The starting design is a 116-residue nanobody (VHH) set against a mostly helical face of a DUF924 family protein from Thioclava. All structures and binding effects described here come from computation, and none has been measured in the laboratory.

Target sequence: MEQIANITGFWCAQMGPERWFGEDGDLDEEMRRRFARLWRKARVGTLDGWLESAQGAWALIILLDQMPRHMFRAAPEAWAAEAQALDMAHVATARGYDLQVAGPLRQFFYFPYIHAEDPVAQAHGVALFRDRMPEGSVLDARLRQAVIARFGRFPWRNEIIGRRSTEEEARFLWNGGHALLRQGEEMSITLPAATISREDQF

Starting nanobody: EVQLVESGGGQVETGGSLRLSCQASGSSFSDYYMAWFRQRPGKEREFVATISPDGDTTTYGSSVKGRFTISRDNAKSTVYLQMNSLKPEDTAVYYCYAIVNLVESWGQGTQVTVSS

Numbering runs sequentially along each chain, without an antibody scheme. The binder's Y33, in CDR1, rests on target G9 and A13 and hydrogen-bonds to target R34. Framework F47 and CDR2 residues T50 and T59 gather around target Q14, with T59 hydrogen-bonding to it. In CDR3, Y97 covers target A13, I99 lies on T8 and C12, N101 makes a backbone hydrogen bond to Q55, and L102 nestles against Q55, W58 and V101. Binder E44 and D54 sit near like charges, target E18 and E2 respectively.

Each design is compared with its parent, the best design up to that point.

With T59Q/E104L, computed binding goes down sharply. In the parent, T59 bonds to target Q14 and CDR3's E104 grazes target L105. The variant has no reliable pose, so we cannot tell whether the longer glutamine or the lost charge is responsible.

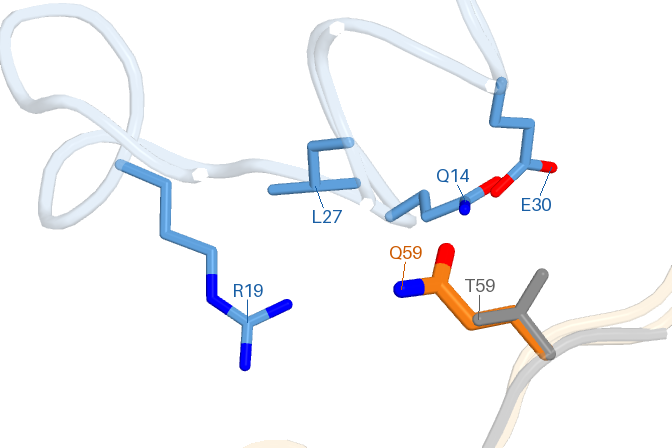
T59Q, overlaid on the parent's pose near target Q14, R19 and E30, with the old side chain gray, the new one orange and target residues blue. Here and below, any dashes link polar atoms that lie close in one sampled model; the description keeps to bonds found in a majority of the models.

T59G/Y97H/L102R underperforms by a wide margin in silico, again without a dependable pose. Glycine removes the side chain that meets target Q14, histidine offers a smaller, more polar ring to A13, and arginine brings charge to the largely nonpolar patch at W58 and V101. Any of these could be costly.

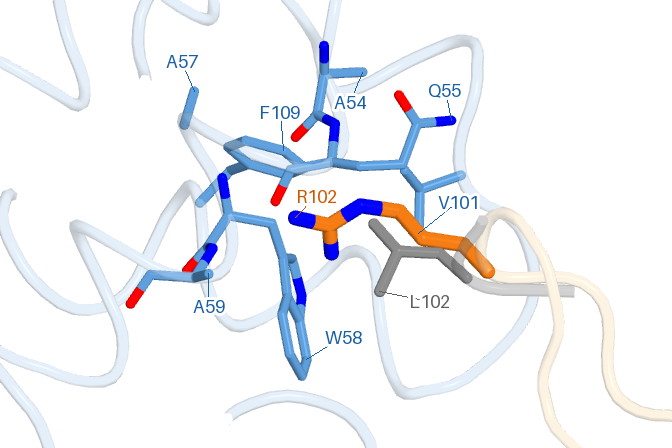
L102R, overlaid on the parent's pose beside target Q55, W58 and V101.

For T57S/I99V/L102G, computed binding falls steeply. CDR2's T57 only brushes target E30 and R34, whereas I99 and L102 supply much of CDR3's packing. No convincing pose emerges, perhaps because shortening both removes too much hydrophobic surface.

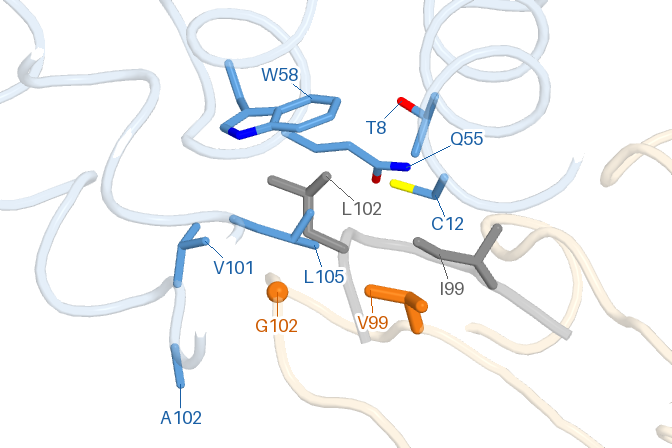
L102G and I99V with target T8, C12, Q55, W58 and V101.

S28G/Y33W outperforms the starting design in silico and becomes the parent. Position 28 in CDR1 has no lasting contact before or after. Tryptophan at 33 gives up tyrosine's bond to target R34, but packs on A5 and G9 and hydrogen-bonds to the A5 backbone. Small helix residues leave room for a broad ring, making W33 the likelier contributor, though it is not tested alone.

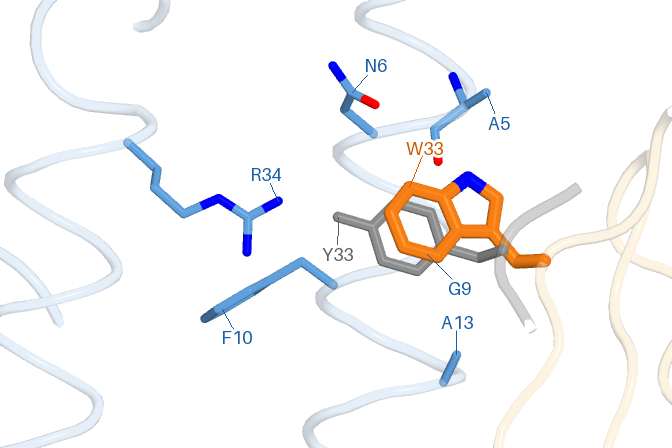
Y33W with target A5, G9, A13 and R34.

W33T/T50F/L102H sends computed binding far down. It removes the large ring from target A5 and G9, adds bulk where T50 now meets A13, and puts a polar ring in place of leucine at W58, V101 and L105. Without a trustworthy pose, these effects cannot be separated.

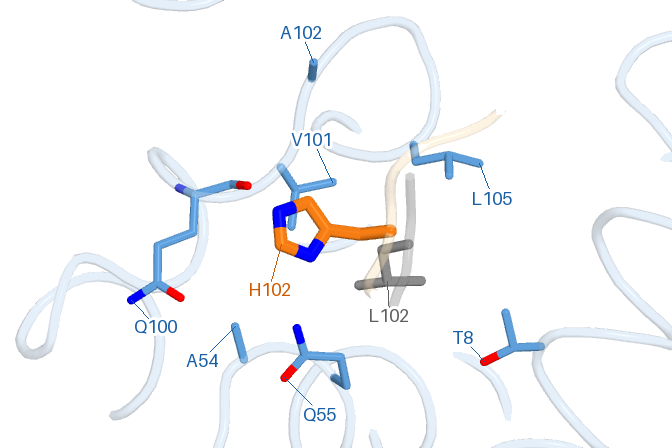
L102H, overlaid on the parent's pose near target Q55, V101 and L105.

S52R, in CDR2, raises computed binding and is carried forward. The serine makes no persistent contact, while the arginine lies near target R34, a like charge. Elsewhere, framework F37 gains packing on target G16. A small shift in pose may help, but the contacts at 52 do not explain the gain.

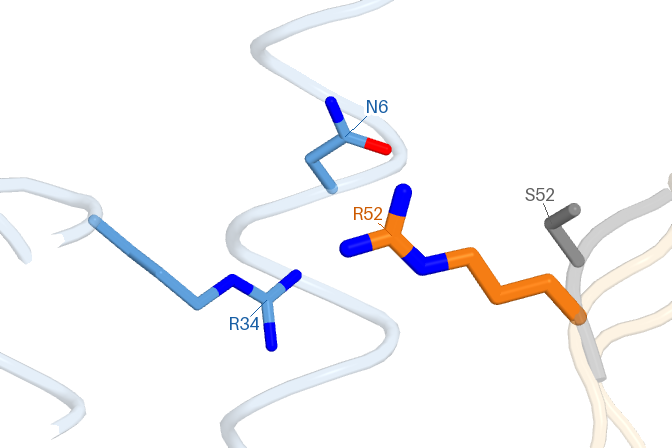
S52R with target N6 and R34.

The T50S/L102M design greatly underperforms in silico. Serine, lacking threonine's methyl group, loses its packing on target Q14 and only skims A13 and Q14. Methionine keeps leucine's partners and also reaches target T8 and L105, yet binder N101 loses its backbone bond to Q55. Touching more residues need not mean fitting better.

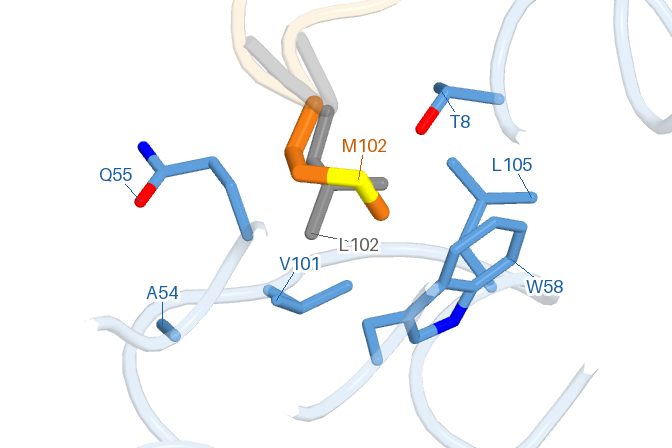
L102M among target T8, Q55, W58, V101 and L105.

Computed binding goes up with D31E/T59S/V100E, which becomes the parent. Neither position 31 in CDR1 nor 100 in CDR3 holds a steady contact, before or after. At 59, threonine's packing on target Q14 gives way to a serine hydrogen bond. That bond may help, although both substitutions to glutamate could act indirectly.

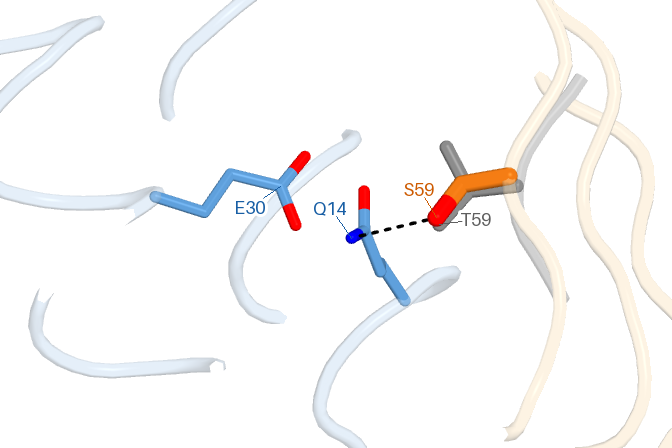
T59S with target Q14 and E30.

P53Y, in CDR2, underperforms in silico and is set aside. Tyrosine packs on target A5, where proline has no stable contact. Binder R52 gains a salt bridge to target E2, and W33 recovers its bond to the A5 backbone, absent in this parent, while losing packing on F10. These mostly favorable-looking changes leave the decline unexplained.

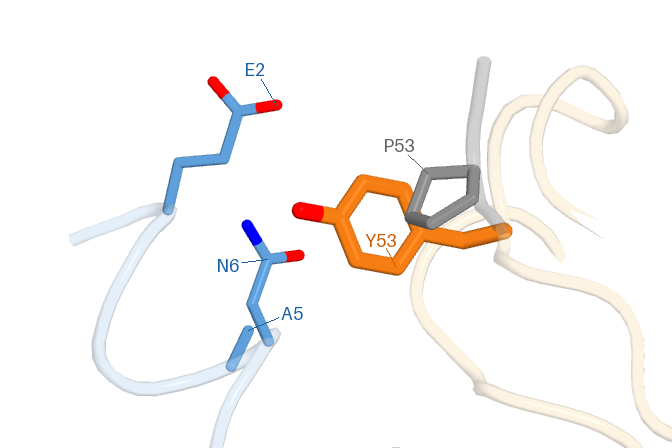
P53Y with target E2, A5 and N6.

F29A/P53Y/S59T outperforms the same parent in silico and replaces it. CDR1's position 29 stays out of steady contact, as does Y53 this time, and T59 returns to packing on target Q14 in place of serine's bond. Binder Y32 settles onto target A5, W33 trades F10 packing for the A5 backbone bond, and E44 forms a salt bridge with target R19 as F47 leaves E18 and R19. The interface appears to have shifted, and the effect of P53Y seems to depend on its companions.

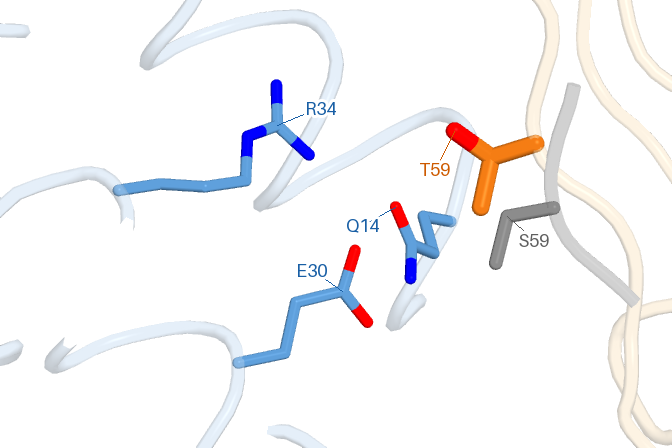
S59T with target Q14, E30 and R34.

Y32M/L102M lowers computed binding drastically. Methionine at 32 in CDR1 loses the ring's contact with target A5, while methionine at 102 keeps all of leucine's partners. Binder E44 loses its salt bridge and N101 its packing on target Q55. Both L102M designs thus weaken an N101 contact, hinting that branched leucine seats the loop better.

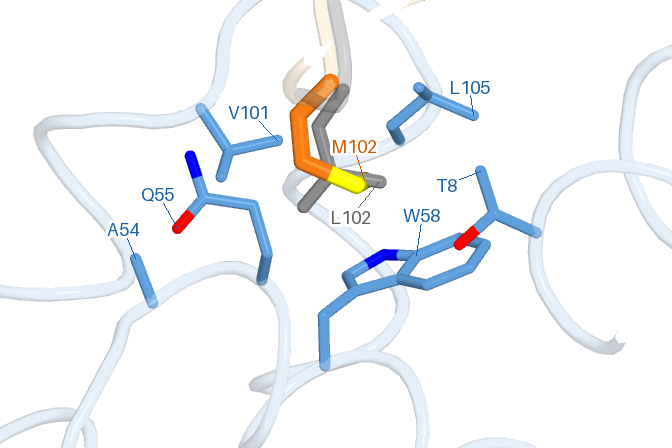
L102M with target Q55, W58, V101 and L105.

W33E/T59S falls far short of the parent in silico. Glutamate scarcely reaches target A5, losing tryptophan's backbone bond and its packing on G9. S59 bonds to target Q14 and F47 regains R19, but binder Y32, E44 and T50 lose their contacts with A5, R19 and A13. Since T59S appears earlier in an improved design, suspicion falls on W33E, whose carboxylate is ill suited to covering this helix.

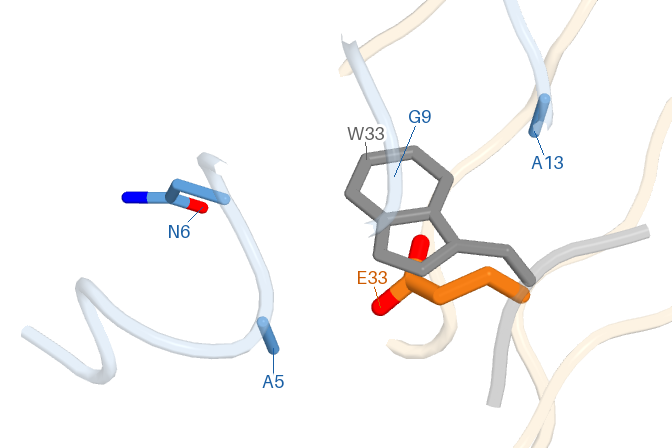
W33E with target A5, N6, G9 and A13.

With T50N, computed binding goes up, giving a new parent. Asparagine keeps threonine's packing on target A13 and adds a hydrogen bond to its backbone, while binder T59 loosens from Q14. The amide plausibly reaches a backbone group that the shorter hydroxyl side chains cannot, and that phenylalanine cannot bond to.

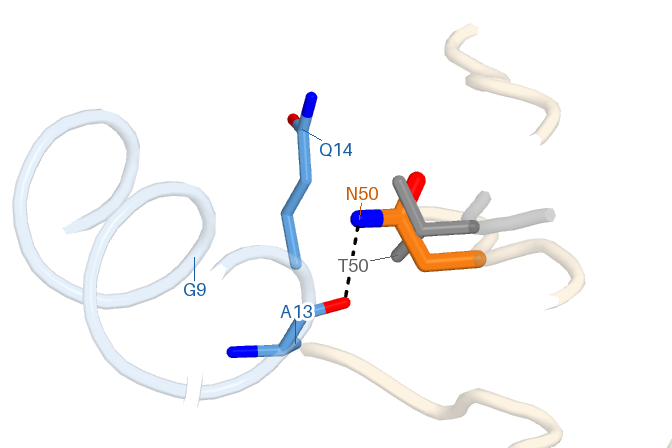
T50N with target G9, A13 and Q14.

T59R/I99M/N101R underperforms heavily in silico and yields no credible pose. In the parent, T59 only grazes target Q14 and E30, I99 packs on T8 and C12, and N101 holds Q55. Three long, flexible side chains, two of them charged, may be hard to accommodate.

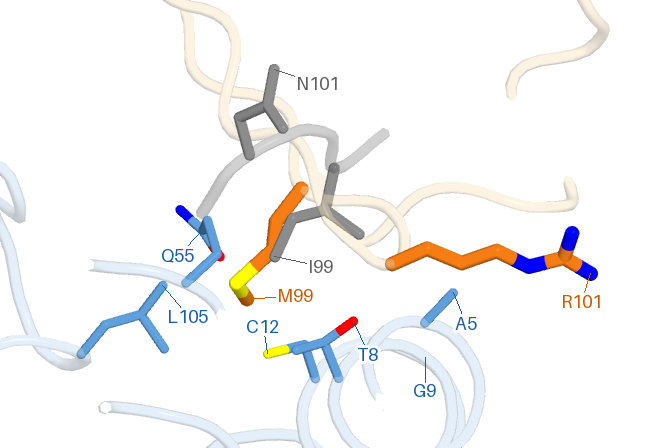
I99M and N101R with target T8, C12 and Q55.

A35V, in CDR1, brings a large drop in computed binding. The alanine lightly touches target A13, and with valine no pose can be assigned with confidence. Two extra methyl groups may crowd the target helix or the binder's own neighboring side chains.

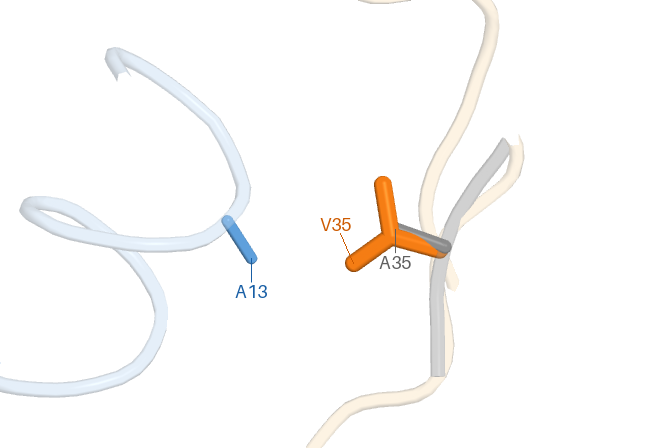
A35V beside target A13.

The best design overall is the one produced by T50N, carrying S28G/F29A/D31E/Y33W/T50N/S52R/P53Y/V100E. It far outperforms the start in silico, and its interface is predicted with confidence.

Final nanobody: EVQLVESGGGQVETGGSLRLSCQASGSGASEYWMAWFRQRPGKEREFVANIRYDGDTTTYGSSVKGRFTISRDNAKSTVYLQMNSLKPEDTAVYYCYAIENLVESWGQGTQVTVSS

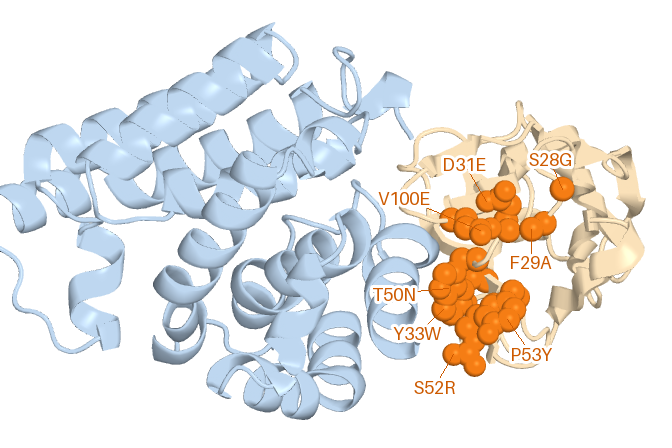
The final complex, with the target pale blue, the binder pale orange and side chains that differ from the start as orange spheres.

The predictions favor a binder that covers the small residues of the target's first helix. Aromatic Y32 and W33 lie over target A5 and G9, while F37, F47 and Y97 surround A13. Hydrogen bonds from W33 and N50 to the target backbone secure this cover, and binder position 35 is best left as alanine.

In CDR3, the favored arrangement keeps branched hydrophobic side chains, I99 on target T8 and C12 and L102 on Q55, W58, V101 and L105, with N101 holding Q55. Complementary charges line the rim: binder R52 pairs with target E2 and also bonds to N6, E44 pairs with R19, and R45 with E18. Position 59 accepts serine or threonine.

The predictions argue against added bulk at 35, loss of the rings at 32 and 33, long side chains at 59, and replacement of I99 or L102. Of these warnings, only the one at 35 rests on a substitution tested alone.